The target is sporulation initiation phosphotransferase F from the Rhizobium/Agrobacterium group, and the binder is a nanobody.

Target sequence: MHEAGLTVLVVEDEPIIRFTLTDVLEEAGYTVLEASNVLEAVAIIGKVHTISAVVTDIDMPGGLSGIDLVHMLDTCQQHISVIVTSGGHAPDTLHLPADARFFSKPYHFDDIFFALRAGFAAKAKSASRKRLSRSGG

Starting nanobody: QVQLQESGGGLVQPGGSLRLSCAASGSSISIYVMGWYRQAPGKQRELVAAIVDTGRAGYADSVKGRFTISRDNAKNTVYLQMNSLKPEDTAVYYCTAWSLGRQISYWGQGTQVTVSS

Structure prediction before any mutation:
Amino acid sequence: MHEAGLTVLVVEDEPIIRFTLTDVLEEAGYTVLEASNVLEAVAIIGKVHTISAVVTDIDMPGGLSGIDLVHMLDTCQQHISVIVTSGGHAPDTLHLPADARFFSKPYHFDDIFFALRAGFAAKAKSASRKRLSRSGG
Amino acid sequence: QVQLQESGGGLVQPGGSLRLSCAASGSSISIYVMGWYRQAPGKQRELVAAIVDTGRAGYADSVKGRFTISRDNAKNTVYLQMNSLKPEDTAVYYCTAWSLGRQISYWGQGTQVTVSS
């Protein structure tokens, strides 16, 4: 079973892992965009308005961290579901937004799929409630 | 644990072809994402090609259309067919195996490819 037509952005600095996650998600029916760092991810998010979810590694080198990306999405792009992966520390040390989903490495791709489906379902519910509450509109 | 050994490198003229092989031992490659990275002197290591366990392949833009990665799980071997070689392809080429989780990667010793006119 797959979520055809939904767009996921993968943010991962290690090329073979980025390729692998992209392949697995495309096989599941998603449209996948790739970024190798936070600045690329922000640029893509600014240009592509159909992104429904971001799967991001937070252990990336560079000036901006994956945590910065997560908080930007929570502030400015609340319709986007966020999944965080880390090879480092427990999630309570990261001050993640309440609706971000976190997986320690190594993770199973099934965990990513369940998190994506749950996030899409939650966002669809919220959108339906907003349409109903706008009655007469 | 998997051990990887590359072969097939060498000196070749521009426009020529080489086929690299990566023989694996200790474990079946059927459970790994296999890849080829390369590193030229003074440059960062870069991914050249990768192939997932189901056989789908991806390529760096600089080699797309010229290089082909393939896997033969029965022979426990991964190949990189390199056609239309350019001086810019000169590098040490490394075979790598990655578990589908991100915890473990294995690397070969590398094989030199030199493209010289």
């Amino acid at each position: 079973m797959h979520e055809a037509g939904l767009t996921v952005l993968v943010v991962e600095d290690e090329p073979i892992i980025r390729f692998t996650l992209t392949d697995v998600l495309e096989e599941a029916g998603y449209t996948v965009l790739e970024a190798s760092n936070v600045l690329e991810a922000v640029a893509i998010i600014g240009k592509v308005h159909t992104i429904s979810a971001v799967v991001t590694d937070i252990d990336m080198p560079g000036g901006l961290s994956g945590i910065d990306l997560v908080h930007m999405l929570d502030t400015c792009q609340q319709h986007i579901s966020v999944i965080v992966t880390s090879g480092g520390h427990a999630p309570d040390t990261l001050h993640l937004p309440a609706d971000a989903r976190f997986f320690s490495k190594p993770y199973h791709f099934d965990d990513i799929f369940f998190a994506l489906r749950a996030g899409f379902a939650a966002k669809a519910k919220s959108a339906s409630r907003k349409r109903l509450s706008r009655s007469g509109g | 644990q998997v051990q990887l050994q590359e072969s097939g490198g060498g000196l070749v003229q521009p426009g020529g072809s080489l086929r690299l092989s990566c023989a694996a031992s200790g474990s079946s490659i059927s459970i790994y994402v296999m890849g080829w990275y390369r590193q030229a002197p003074g440059k960062q290591r870069e991914l050249v090609a990768a192939i997932v366990d189901t056989g789908r392949a991806g390529y760096a833009d600089s080699v797309k259309g010229r290089f082909t990665i393939s896997r033969d799980n029965a022979k426990n071997t991964v190949y990189l067919q390199m056609n239309s070689l350019k001086p810019e392809d000169t590098a040490v080429y490394y075979c790598t195996a990655w578990s589908l989780g991100r915890q473990i990667s294995y690397w070969g010793q590398g094989t030199q490819v030199t493209v010289s006119s």

The site combines a helical surface of the target, including Pro15, Ile16, Ile17, Phe19, Thr20, Asp23, Glu26 and Phe109, with loop residues Glu14, Lys105, Pro106 and Tyr107. Numbering runs sequentially along each chain, without an antibody scheme. All structures and outcomes here are computed, and none comes from an experiment. Each round makes changes to the best design so far, called the template.

Problem: Round 1 makes V52A/T54S in the binder's CDR2 loop. Val52 rests against target Phe19 and Asp23, while Thr54 has no lasting contact. What does trimming both do?

Solution: Predicted binding is about the same, and the template stays. Ala52 keeps Phe19 but loses Asp23, and Ser54 grazes target Asp23 and Glu27. Binder Val33 picks up Phe19, which may offset the loss.

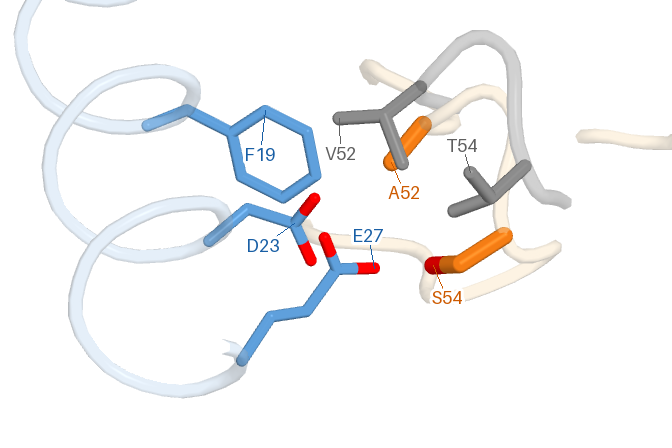
V52A/T54S beside target Phe19, Asp23 and Glu27, with old side chains gray, new ones orange and target residues blue. Here and below, any dashes link polar atoms that lie close in one sampled model; a bond that most other predictions lack is treated as absent in the text.

Problem: Round 2 tries W98Y in CDR3, where the tryptophan lies against target Glu14, Ile16 and Ile17. How does a smaller aromatic ring fare?

Solution: The variant is predicted to bind better and becomes the template. Tyr98 keeps both isoleucines and trades Glu14 for target Thr20, while binder Gln103 gains a hydrogen bond to the backbone of target Tyr107. The smaller ring may let the loop settle more comfortably.

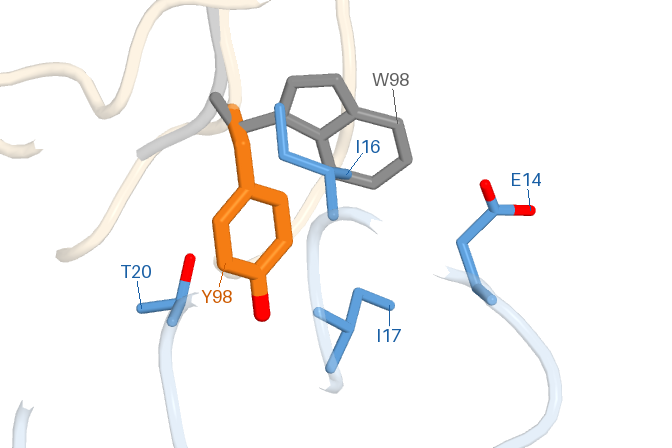
W98Y with target Glu14, Ile16, Ile17 and Thr20.

Problem: Round 3 combines A50T/R56K/A57L/R102K. In CDR2, Ala50 meets target Phe19, Ala57 brushes it, and Arg56 forms salt bridges with target Asp23 and Glu27. Arg102 in CDR3 skims target Pro106. What follows?

Solution: This design is predicted to bind worse and is dropped. Lys56 touches Phe19 and pairs with target Asp23 and Glu26, the other replacements keep their contacts, and binder Val33 loses Phe19. Crowding around that ring is possible, but no single change can be blamed.

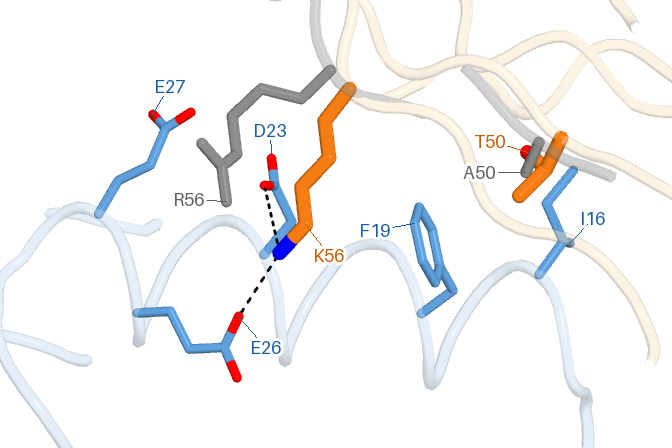
R56K and A50T with target Ile16, Phe19, Asp23, Glu26 and Glu27.

Problem: Round 4 makes V33T/L100V. Val33 in CDR1 sits against target Ile16, Phe19 and Thr20, and Leu100 in CDR3 only grazes target Thr20 and Phe109. What do an added hydroxyl and a shorter side chain bring?

Solution: Together they are predicted to bind better, so both enter the template. Thr33 gives up Phe19 but keeps Ile16 and hydrogen-bonds to Thr20. Val100 settles against Phe109, and binder Thr96 reaches Ile16. The hydrogen bond, the closer hydrophobic fit or both could be responsible.

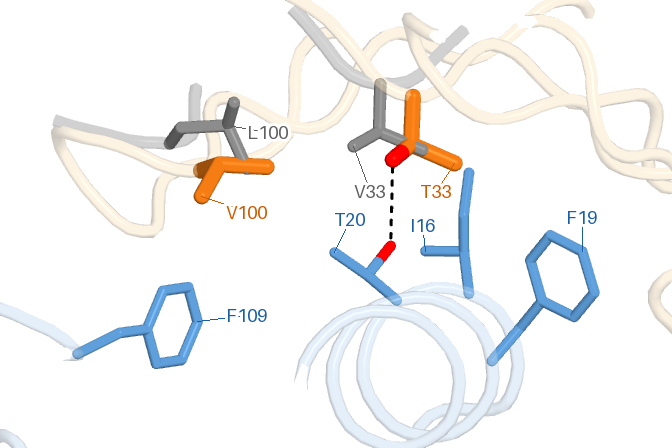
V33T/L100V with target Ile16, Phe19, Thr20 and Phe109.

Problem: Round 5 tries T33D/G35Y/Y98L/Q103T. Binder Thr33 hydrogen-bonds to target Thr20, Gly35 lies just within reach of target Ile16, and Tyr98 covers both, along with target Ile17. Binder Gln103 bonds to the backbone of target Tyr107. How does the interface respond?

Solution: The variant is predicted to bind far worse and is discarded. It cannot be placed reliably on the target, so its contacts are unknown. Added charge and bulk beside the hydrophobic Ile16 are plausible causes.

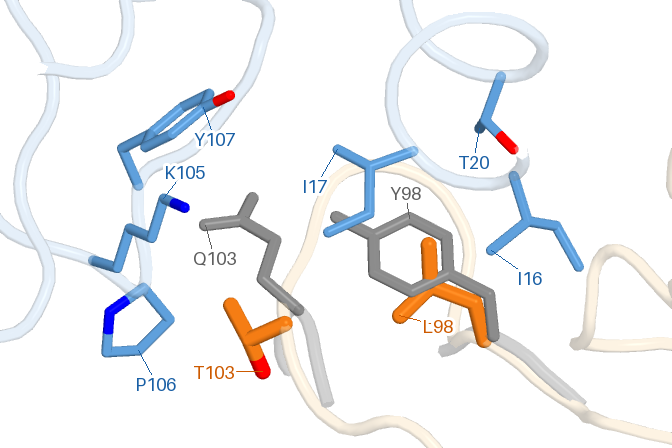
Q103T and Y98L laid onto the template's pose, with target Ile16, Ile17, Thr20, Lys105, Pro106 and Tyr107.

Problem: Round 6 takes T54S alone. Binder Thr54 makes no consistent contact with the target. Does its methyl group matter?

Solution: Predicted binding is essentially unchanged, and the template keeps threonine. Serine also stays clear of the target, which probably explains the tie.

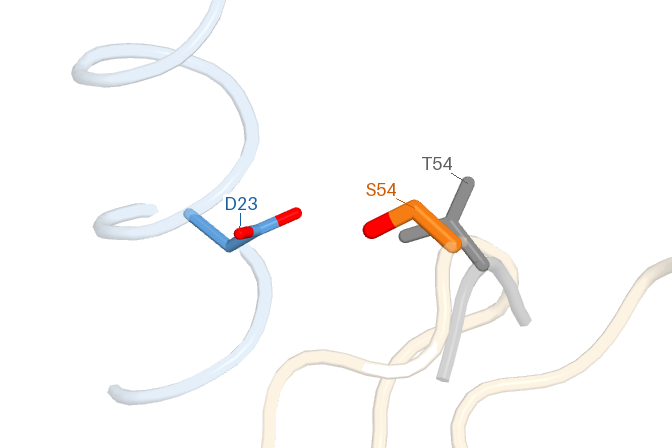
T54S with target Asp23.

Problem: Round 7 brings S30R/R56K/G58I/G101S. Binder Ser30 is off the interface, while Arg56 lies on target Phe19 and pairs with target Asp23 and Glu26. Binder Gly58 and Gly101 lightly touch target Phe19 and Pro106, respectively. What is the net effect?

Solution: The combination is predicted to bind better, and all four changes carry forward. Ile58 now leans on Phe19, as does Lys56, which keeps the Glu26 salt bridge. Arg30 finds no partner, and Ser101 makes only glancing contact. Elsewhere, binder Thr33, Ala50 and Val100 gain contacts, while Leu47 and Thr96 lose target Ile16. Fuller burial of Phe19 is a plausible reason, though no change is isolated.

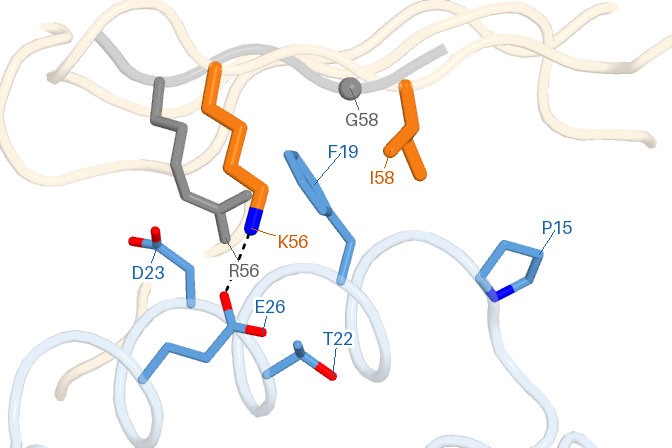
R56K and G58I with target Pro15, Phe19, Thr22, Asp23 and Glu26.

Problem: Round 8 makes T33S/V52A/K56Q/Y98K. Binder Thr33, Val52 and Lys56 surround target Phe19, while Tyr98 spans target Ile16, Ile17 and Thr20. What happens when all four are replaced?

Solution: Predicted binding is far worse, with no dependable model of the complex, and the template stands. Reducing the cover on Phe19 while putting a charge against two isoleucines would probably undermine the hydrophobic center.

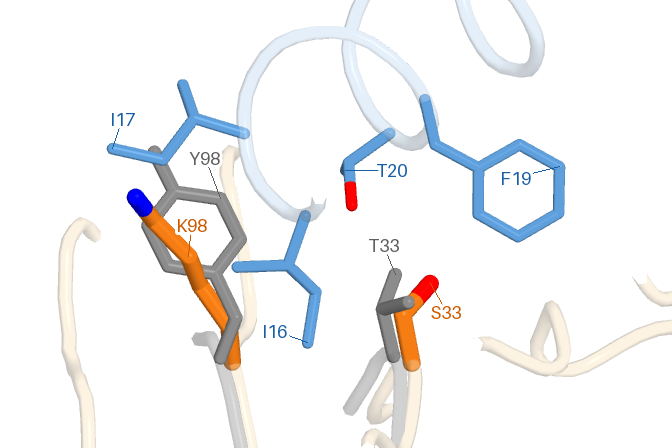
Y98K and T33S laid onto the template's pose, with target Ile16, Ile17, Phe19 and Thr20.

Problem: Round 9 tries I31D/T54S. Neither Ile31 in CDR1 nor Thr54 in CDR2 holds a contact with the target. Does a new negative charge register?

Solution: The design is predicted to bind about as well as the template and is not adopted. Neither new residue engages the target, so the charge probably faces solvent.

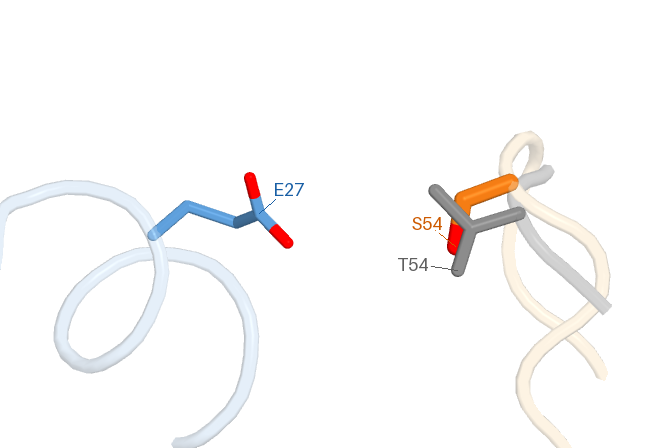
T54S with target Glu27.

Problem: Round 10 makes T54S/I104L. Like binder Thr54, Ile104 in CDR3 has no regular partner on the target. Does different branching there matter?

Solution: The prediction is about level, leaving the template as it is. Ser54 and Leu104 both remain out of contact.

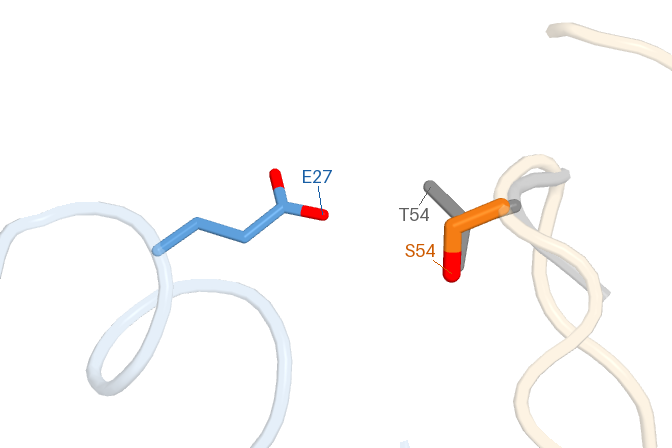
T54S shown alongside target Glu27.

Problem: Round 11 tests G35L alone. This binder glycine only just touches target Ile16. What does a hydrophobic side chain do here?

Solution: The variant is predicted to bind far worse and is rejected. No trustworthy bound arrangement emerges. Glycine probably leaves room for Ile16 or for neighboring binder side chains, which would also fit the result with tyrosine in round 5. Matching hydrophobic groups helps only where there is space.

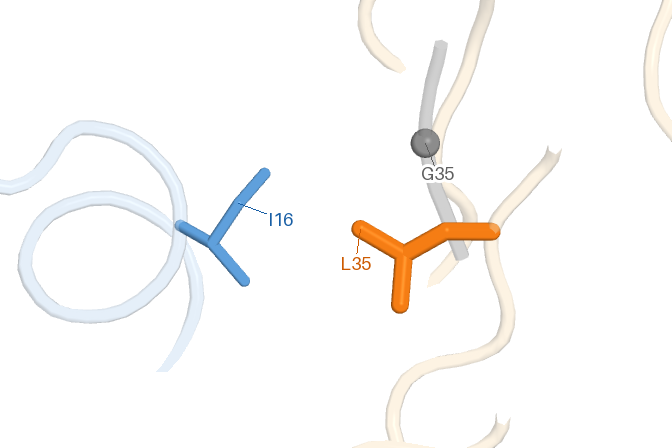
G35L with target Ile16.

Problem: Round 12 restores starting residues with R30S/K56R/I58G/Y98W. Binder Arg30 is free of the target, Lys56 and Ile58 flank target Phe19, and Tyr98 covers target Ile16, Ile17 and Thr20. How do the originals fare now?

Solution: They are predicted to bind worse and are not kept. Trp98 adds target Phe109, and Arg56 pairs with target Asp23 and Glu26, but Phe19 loses close contact with binder positions 33, 56 and 58. Uncovering that ring may contribute, as may the tryptophan, given round 2.

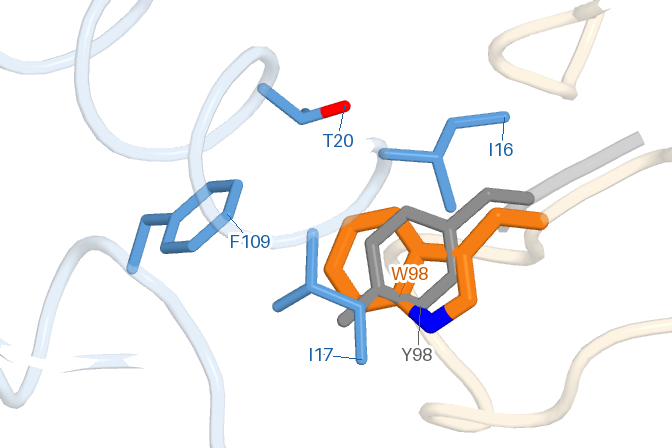
Y98W with target Ile16, Ile17, Thr20 and Phe109.

Problem: Round 13 makes A50M. The methyl group of binder Ala50 touches target Ile16 and Phe19. How does a longer, flexible side chain compare?

Solution: With methionine the design is predicted to bind far worse, so alanine stays. Met50 keeps both contacts and adds target Pro15, while binder Val100 loses target Thr20. The extra bulk may wedge the surfaces out of their best alignment, even though it touches more.

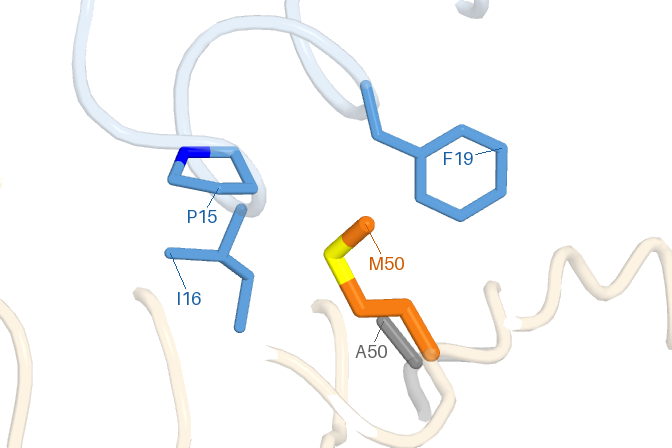
A50M with target Pro15, Ile16 and Phe19.

Problem: Round 14 tries T54A/K56E/Y98F/Q103E. Binder Thr54 has no partner, Lys56 pairs with target Glu26, and Tyr98 lies over target Ile16, Ile17 and Thr20. Binder Gln103 meets target Lys105 and Tyr107. What comes of this more acidic set?

Solution: It is predicted to bind worse and is set aside. Phe98 adds target Phe109, and CDR3 makes backbone hydrogen bonds to Tyr107 and Phe109, but binder Val100 loses Thr20 and Phe109. Glu56 forfeits the salt bridge and sits near target Asp23, so repulsion is a likely contributor.

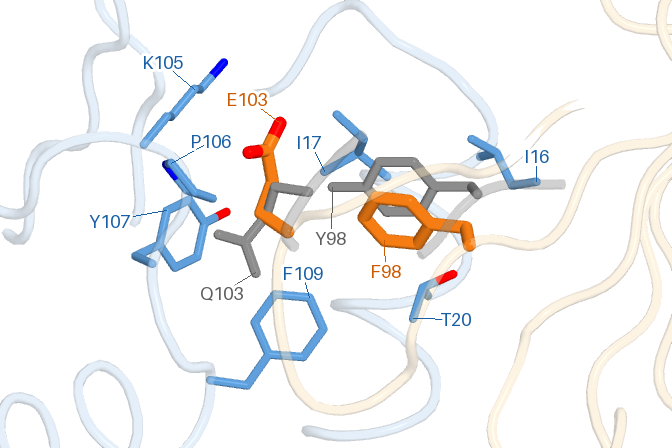
Q103E and Y98F with target Ile16, Ile17, Thr20, Lys105, Pro106, Tyr107 and Phe109.

Problem: Round 15 makes K56H/Q103I. Binder Lys56 touches target Phe19 and Glu26, and binder Gln103 hydrogen-bonds to the backbone of target Tyr107. What do histidine and isoleucine offer instead?

Solution: Far worse binding is predicted, and the template holds. His56 hydrogen-bonds to target Asp23 and Glu27 but loses Phe19 and the salt bridge. Ile103 rests on target Lys105 and Pro106 without the backbone bond. Loosening two edges of the interface at once may explain the drop.

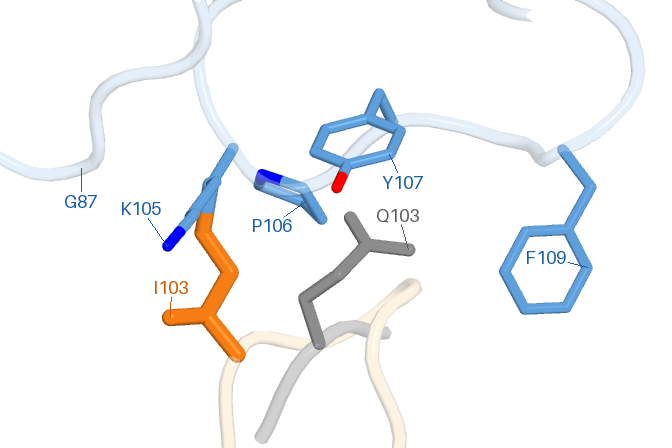
Q103I with target Gly87, Lys105, Pro106, Tyr107 and Phe109.

Problem: Round 16 tests I58Y. Binder Ile58 sits against target Phe19. How does an aromatic partner for that ring compare?

Solution: The tyrosine variant is predicted to bind worse, so isoleucine remains. Tyr58 still meets Phe19, and that contact alone does not explain the result. Binder Val100 loses target Thr20, and binder Asp53 approaches the like-charged target Asp23, suggesting an unfavorable shift in position.

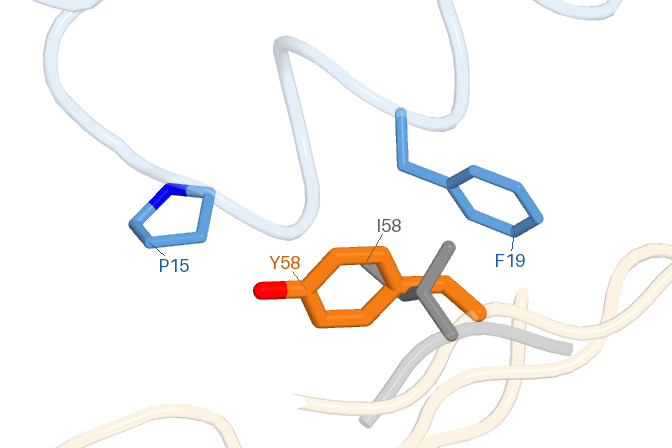
I58Y with target Pro15 and Phe19.

The best design overall is the template from round 7, carrying S30R/V33T/R56K/G58I/W98Y/L100V/G101S. It is predicted to bind far better than the start, and its interface is modelled with confidence.

Final nanobody: QVQLQESGGGLVQPGGSLRLSCAASGSSIRIYTMGWYRQAPGKQRELVAAIVDTGKAIYADSVKGRFTISRDNAKNTVYLQMNSLKPEDTAVYYCTAYSVSRQISYWGQGTQVTVSS

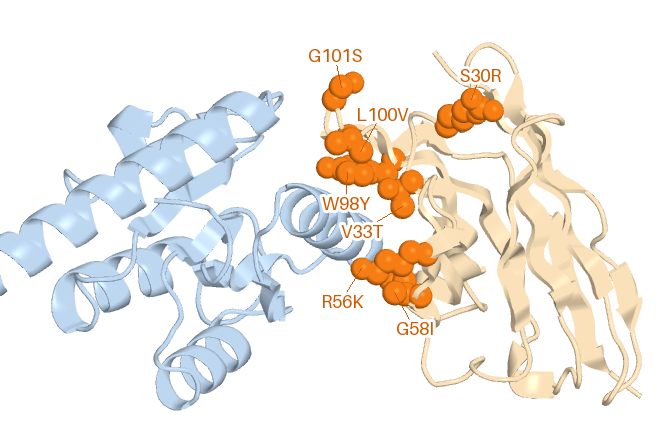
The whole final complex, with the target pale blue, the binder pale orange and side chains that differ from the start as orange spheres.

The predictions favor a binder that fits closely around target Ile16, Ile17 and Phe19. At binder position 98, tyrosine is preferred to tryptophan, the only gain traced to a single change. Binder Ala50, Val52 and Ile58 give Phe19 a compact aliphatic surround, Thr33 adds a hydrogen bond to target Thr20, and Val100 covers target Phe109.

Around that center, the favored design offers matching polar groups. Binder Lys56 pairs with target Glu26, and binder Gln103 bonds to the backbone of target Tyr107. Framework residues Tyr37 and Arg45 engage target Glu14, though neither is varied here.

The changes tried at binder positions 31, 54 and 104 appear to matter little. The predictions argue most clearly against bulk at Gly35 and Ala50, and less strongly against tyrosine at 58. Combined changes also suggest avoiding acids at 33 and 56, a nonaromatic residue at 98, and the loss of the polar contacts at 56 and 103.